The target was a symmetrical bis(5'-nucleosyl)-tetraphosphatase from a Tissierellia bacterium. Its site for the binder, a nanobody, was largely helical, with leucines and isoleucines interspersed among charged, mostly acidic, side chains. Every structure and binding outcome described here was computed rather than measured.

Target sequence: MKITDYINDENLQTLKNDIGEKRCSHSLNVMEECKKLANNYGIEEEKAIIAGLYHDCGKFIQRSNAYEFIEQYNLVIKEEFLKNYQLLHPALGYYVGKIKYNIKDEEIINAIYYHTTLRPDPTLLDKIVYIADAIEPSRDYEGVEDLRKLAYIDLDSAVLLSLENTIIDIIKKKKYLGLDSIISRNHLLEKISR

Starting nanobody: DVQLVESGGGSVQAGGSLRLSCAASGRTYSLLTMAWFRQAPGKEREFVVAIFLLGGRTSYADSVKGRFTISVDNAKDTVYLQMNSLKPEDTAVYYCAAALASRTDEEVFLYWGLGTQVTVSS

Co-folded model of the target and the binder:
Amino acid sequence: MKITDYINDENLQTLKNDIGEKRCSHSLNVMEECKKLANNYGIEEEKAIIAGLYHDCGKFIQRSNAYEFIEQYNLVIKEEFLKNYQLLHPALGYYVGKIKYNIKDEEIINAIYYHTTLRPDPTLLDKIVYIADAIEPSRDYEGVEDLRKLAYIDLDSAVLLSLENTIIDIIKKKKYLGLDSIISRNHLLEKISR
Amino acid sequence: DVQLVESGGGSVQAGGSLRLSCAASGRTYSLLTMAWFRQAPGKEREFVVAIFLLGGRTSYADSVKGRFTISVDNAKDTVYLQMNSLKPEDTAVYYCAAALASRTDEEVFLYWGLGTQVTVSS
Repeated sequence: MKITDYINDENLQTLKNDIGEKRCSHSLNVMEECKKLANNYGIEEEKAIIAGLYHDCGKFIQRSNAYEFIEQYNLVIKEEFLKNYQLLHPALGYYVGKIKYNIKDEEIINAIYYHTTLRPDPTLLDKIVYIADAIEPSRDYEGVEDLRKLAYIDLDSAVLLSLENTIIDIIKKKKYLGLDSIISRNHLLEKISR
Repeated sequence: DVQLVESGGGSVQAGGSLRLSCAASGRTYSLLTMAWFRQAPGKEREFVVAIFLLGGRTSYADSVKGRFTISVDNAKDTVYLQMNSLKPEDTAVYYCAAALASRTDEEVFLYWGLGTQVTVSS
């Protein structure tokens, strides 16, 4: 796997055009955090770097482009995701990553698919991408510093805390709570409890 | 953020008992372990006891097993340390600590109280 096949000026410009400059900057921050976490937990840096950079590739700045992409490639998307853009973009990112960025590694593309809600029994790469998204340097929410420390000490506990923080925030803001977030949280809670 | 406030320290004769309390406030739902550490003058801070809040398992340092009991009141976010059969070597500042992980190595404890003095005289 050559990193320059994925990290080059052409791909970065395409990404910036699709998701906007601010989200592209966030994606670069997540990429760097994924690299650090991969080193800390002993997994292949290249996979973490690629998954981090492209985790939001399905979050089109112009939402009409997302629906045009779905129609163009005749994608079958869960109704829940179609109604909730925060849940749509990870699933769409699976396909955008495969089609626009030629990402063929299933571990990477699944980490993109599950990066918002996770899944039961997530891979180490899934968890790294998920937590990197929550702790990258531009994040400034209450409690982020403690989560940053925890992420490098105990990844499962960091992921559990971040899932719980997200669920609480969604409820407080009276927004739709995706079922997969609850399933992922409960699975991880049971794992940590034994 | 989590704040921990200890109480219940004091002076007691060897063979006596004390009960320490640690009240947690703030984002307490995030806590997975609560523990007591102690530090005698001139010594390193050492682990005494922990309770894992998921499942309720406990872990005791060998030096206190059978004499100390940790318990928790989840309704009050308060942890208790019942210390019986106290010895002069139990004299220390006792610190309440809390962790966001289900582990007892000191690095996982991100929240610490200011400590409460326990003095055991012969």

In the starting model, CDR1 lay against target N165 and I168, CDR2 against L189 and S193, and CDR3 along the stretch from D146 to D154. Throughout, residues numbered 142 or higher are the target's, and the rest are the binder's. Each round modified the incumbent, the best design so far, and was judged against it.

## Round 1: position 100

L100->Y, in CDR3, was favored by the calculation and entered the incumbent. Leucine had rested on target L150, whereas tyrosine reached L161. Binder S30 gained a hydrogen bond to E164 and L110 met K149, while Y29 lost its hydrogen bond to N165 and A101 left D154. The longer aromatic side chain apparently helped reseat both CDR1 and CDR3.

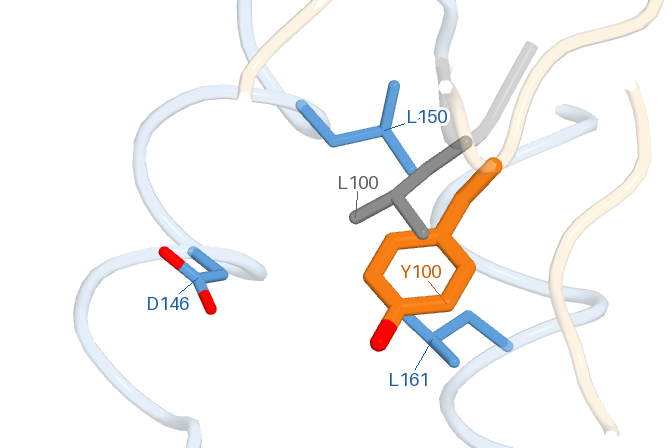
L100->Y, with the old side chain in gray, the new one in orange, and target D146, L150 and L161 in blue. The close-ups each come from a single predicted structure, whose polar contacts are dashed; the text goes by what most predictions agree on, which may be fewer bonds.

## Round 2: position 32

The CDR1 variant L32->R was predicted to bind more weakly. Leucine had only grazed target L160 and I192. Arginine formed a salt bridge with E164 but also approached the positive R185. That repulsion, or the cost of placing a charge beside nonpolar residues, may have outweighed both the bridge and the contacts recovered elsewhere.

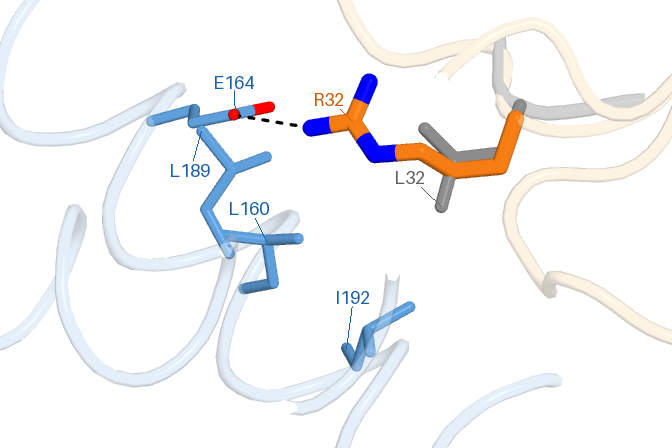
L32->R beside target L160, E164, L189 and I192.

## Round 3: position 27

The calculation disfavored R27->M in CDR1. Arginine had donated a hydrogen bond to target N165; methionine, lacking a side-chain donor, found no lasting partner. Binder Y29 also shifted from I168 to G143 and L161, and S30 lost its bond to E164, suggesting that arginine helped position the loop.

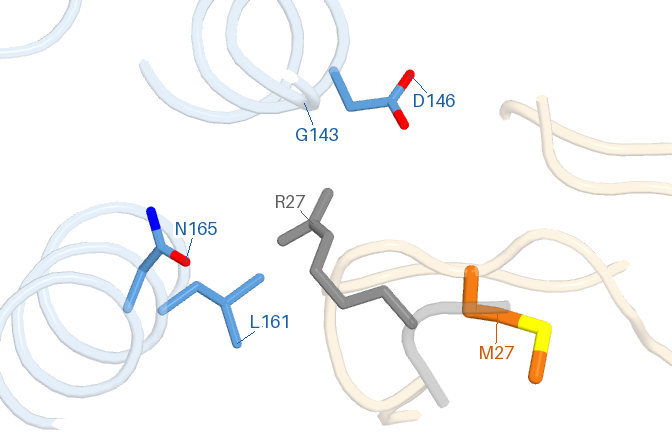
R27->M with target G143, D146, L161 and N165.

## Round 4: positions 108 and 110

V108->Q/L110->I, both in CDR3, was predicted to be severely damaging. Valine had lightly brushed target I153, and leucine had lain against D146 and K149. The variant could not be placed reliably on the target, so contacts offered no explanation, and neither substitution could be blamed alone.

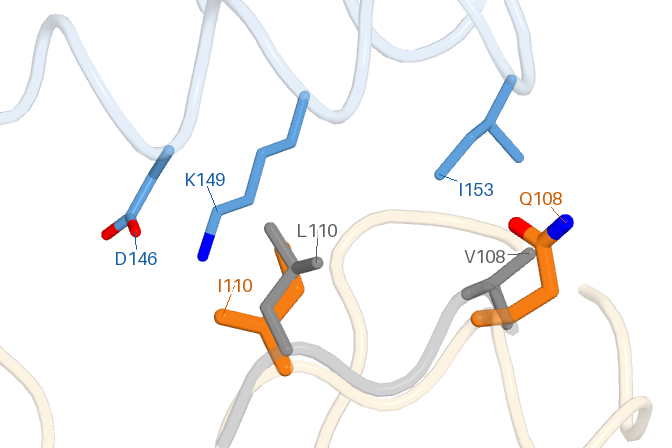
V108->Q/L110->I with target D146, K149 and I153.

## Round 5: positions 29 and 100

Y29->P/Y100->W, spanning CDR1 and CDR3, was strongly disfavored. Proline gave up tyrosine's contact with target I168. Tryptophan retained L161 and added D146, while binder L110 lost K149 and A101 regained D154. Proline's constrained backbone or tryptophan's bulk could have been responsible, but the pairing left this unresolved.

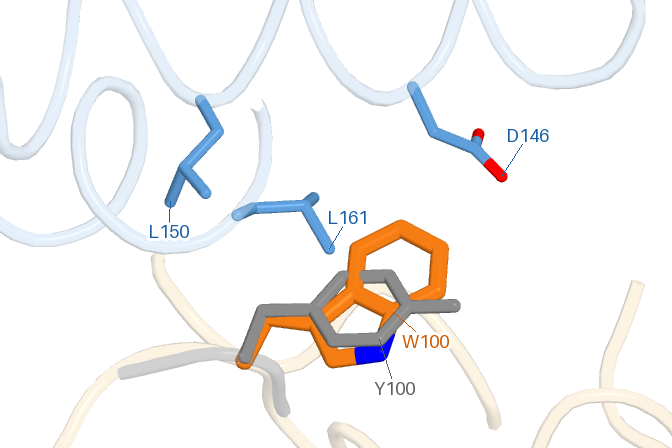
Y100->W with target D146, L150 and L161.

## Round 6: position 29

Y29->L was predicted to be tolerated, with no clear gain, so the incumbent kept tyrosine. Leucine leaned on target I168 just as the ring had. This CDR1 contact therefore seemed to depend on nonpolar surface more than on aromaticity or a hydroxyl group.

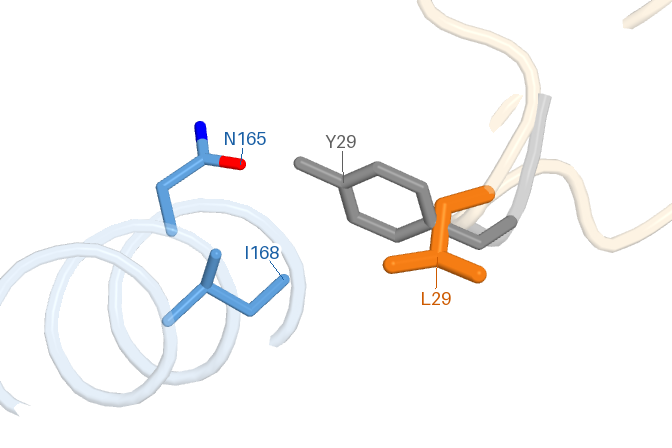
Y29->L beside target N165 and I168.

## Round 7: position 110

With L110->F in CDR3, the nanobody was predicted to bind more tightly, and it became the incumbent. Phenylalanine preserved leucine's contacts with target D146 and K149 and extended to L150 and I153, although binder Y111 ceased to pack against D146. The flat ring plausibly covered more of the helix face, including its nonpolar part.

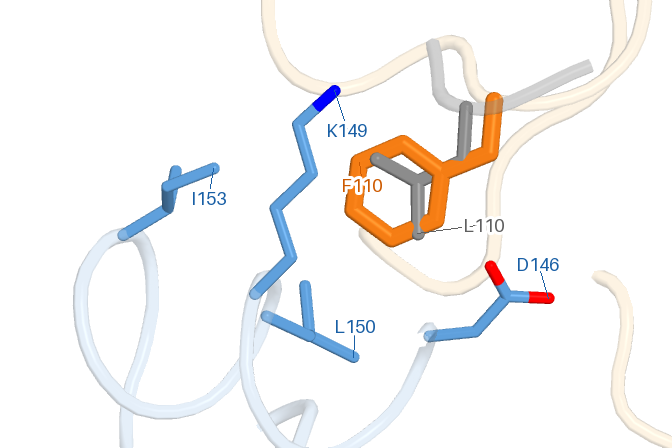
L110->F with target D146, K149, L150 and I153.

## Round 8: position 100

Weaker binding was predicted for Y100->N in CDR3. Asparagine still touched target L161, and binder L32 settled against L160, but the hydrogen bond from S30 to E164 disappeared. A small polar amide was probably a poorer partner for leucine than the broad tyrosine ring.

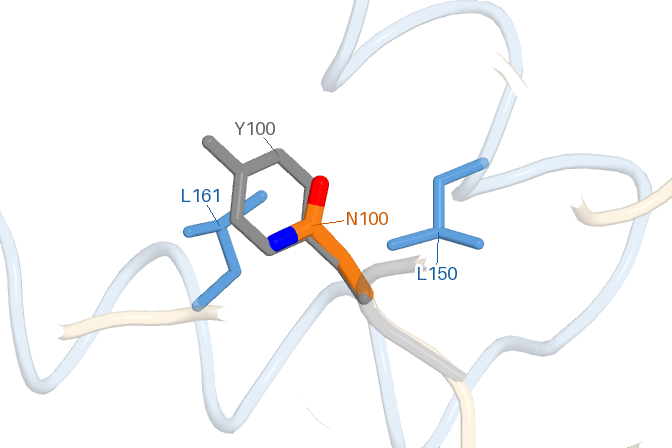
Y100->N beside target L150 and L161.

## Round 9: position 110

F110->Q was disfavored by the calculation. Glutamine stayed against target D146 and hydrogen-bonded to its backbone, but relinquished K149, L150 and I153. Neither that bond nor one gained between binder R27 and target N165 appeared to repay the lost CDR3 packing.

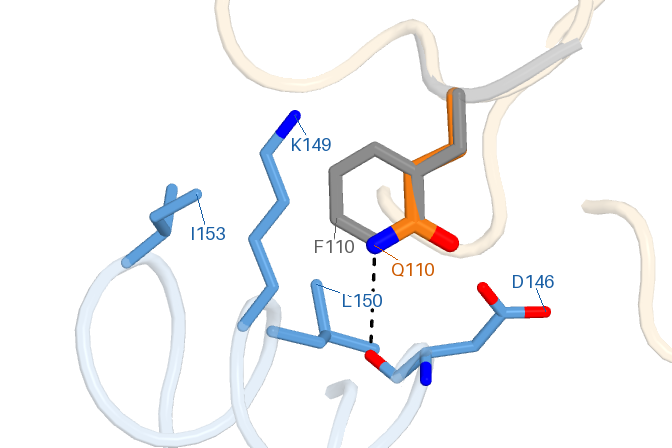
F110->Q with target D146, K149, L150 and I153.

## Round 10: position 110

The F110->W variant was predicted to bind far more weakly. Tryptophan kept target D146, K149 and L150, yet I153 lost contact with both this residue and binder E107. The larger ring may have displaced CDR3 from that end of the helix, though such modest changes only partly explained so large a penalty.

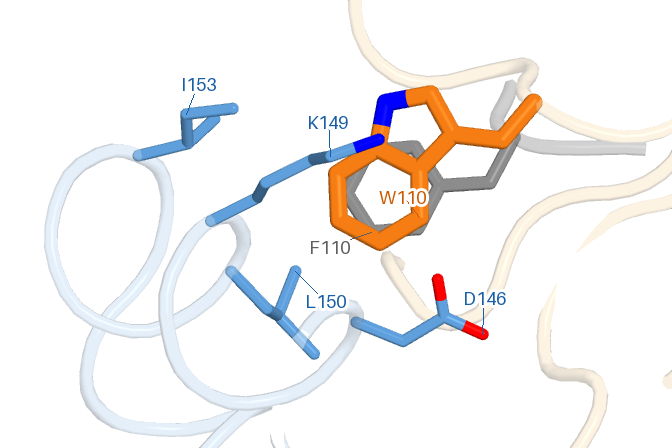
F110->W beside target D146, K149, L150 and I153.

## Round 11: position 110

The calculation strongly disfavored F110->H. Histidine replaced phenylalanine's packing with hydrogen bonds to target D146 and K149, and no longer engaged L150 or I153. Exposed polar groups already bond well with water, so these new bonds probably offered little in exchange for the nonpolar contact.

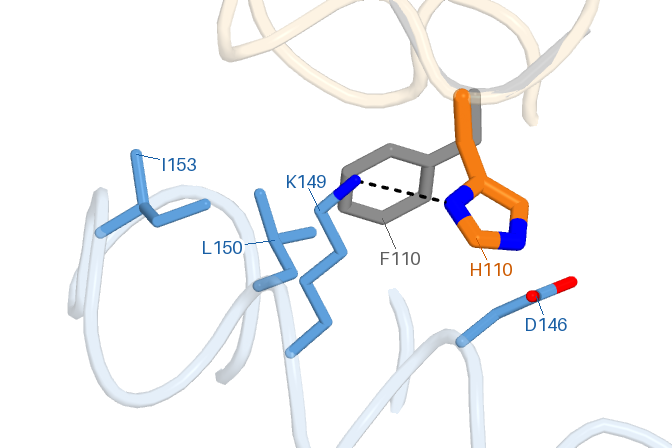
F110->H with target D146, K149, L150 and I153.

## Round 12: position 100

Y100->D, in CDR3, was predicted to be highly damaging. Tyrosine had lain against target L161, but the variant yielded no dependable binding geometry, leaving its contacts unknown. A short carboxylate would plausibly suit neither that leucine nor the acidic surface around it.

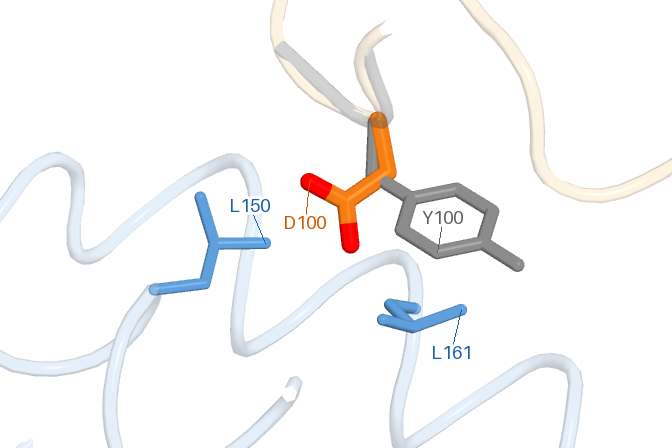
Y100->D, superimposed on the earlier design's pose, with target L150 and L161.

## Round 13: position 103

The CDR3 substitution R103->S weakened predicted binding. Arginine had formed a salt bridge with target D154 and a hydrogen bond to the backbone of I153. Serine made no persistent contact, presumably because it lacked both the reach and the positive charge.

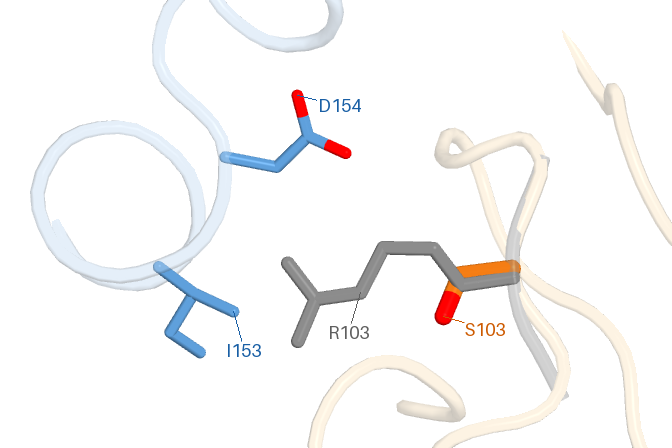
R103->S beside target I153 and D154.

## Round 14: positions 54 and 55

L54->Y/G55->N, in CDR2, was predicted to be advantageous, and both substitutions were carried forward. Tyrosine retained leucine's contacts with target L189 and S193 while adding packing and a hydrogen bond with E190. Asparagine bonded to the backbone of S193, where glycine had had no stable partner. Polar contacts here supplemented the existing packing, which may explain the gain, although neither substitution was tested alone.

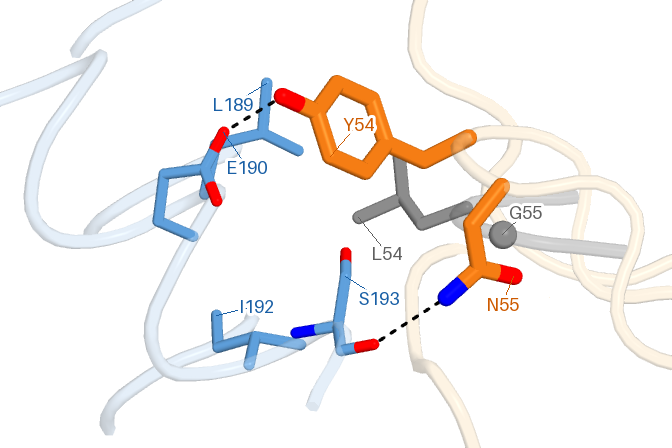
L54->Y/G55->N with target L189, E190, I192 and S193.

## Round 15: position 57

R57->D, also in CDR2, was essentially neutral in the calculation, and arginine stayed. Both side chains only skimmed target R194. Charge reversal might have been expected to help, but this pair was probably too loosely associated to matter.

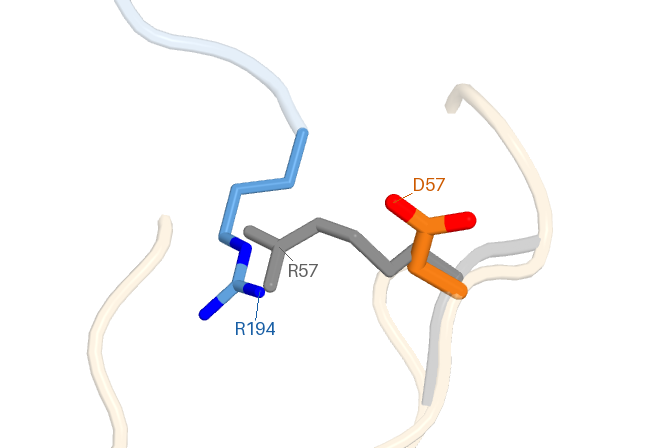
R57->D beside target R194.

## The resulting design

The best design was the incumbent from round 14, carrying L54->Y/G55->N/L100->Y/L110->F. It was strongly favored over the starting nanobody, and its interface was predicted with confidence.

Final nanobody: DVQLVESGGGSVQAGGSLRLSCAASGRTYSLLTMAWFRQAPGKEREFVVAIFLYNGRTSYADSVKGRFTISVDNAKDTVYLQMNSLKPEDTAVYYCAAAYASRTDEEVFFYWGLGTQVTVSS

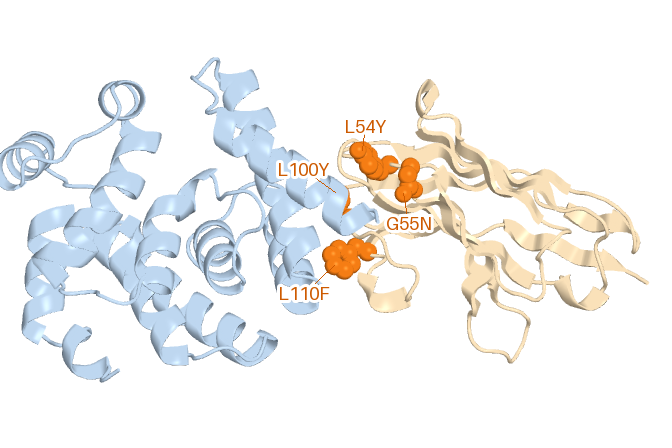
The whole final complex, with the target in pale blue, the binder in pale orange, and side chains that differ from the start as orange spheres.

## What the predictions favored

The predictions favored a CDR3 with well-fitted aromatic rings: tyrosine at 100 against target L161, and phenylalanine at 110 across D146, K149, L150 and I153. They also preferred a long, positive side chain at 103 to reach D154. In CDR1, arginine was preferred to methionine at 27, either tyrosine or leucine at 29 served against I168, and S30 supplied a hydrogen bond to E164. In CDR2, Y54 and N55 together combined packing with hydrogen bonds around target L189, E190 and S193, while the sign of the charge at 57 mattered little.

The calculations argued against arginine at 32, small polar or acidic residues at 100, and glutamine, histidine or the bulkier tryptophan at 110. Y29->P/Y100->W and V108->Q/L110->I were disfavored as pairs. On this surface, new hydrogen bonds accompanied predicted gains when nonpolar packing was maintained, but did not appear to compensate for its loss.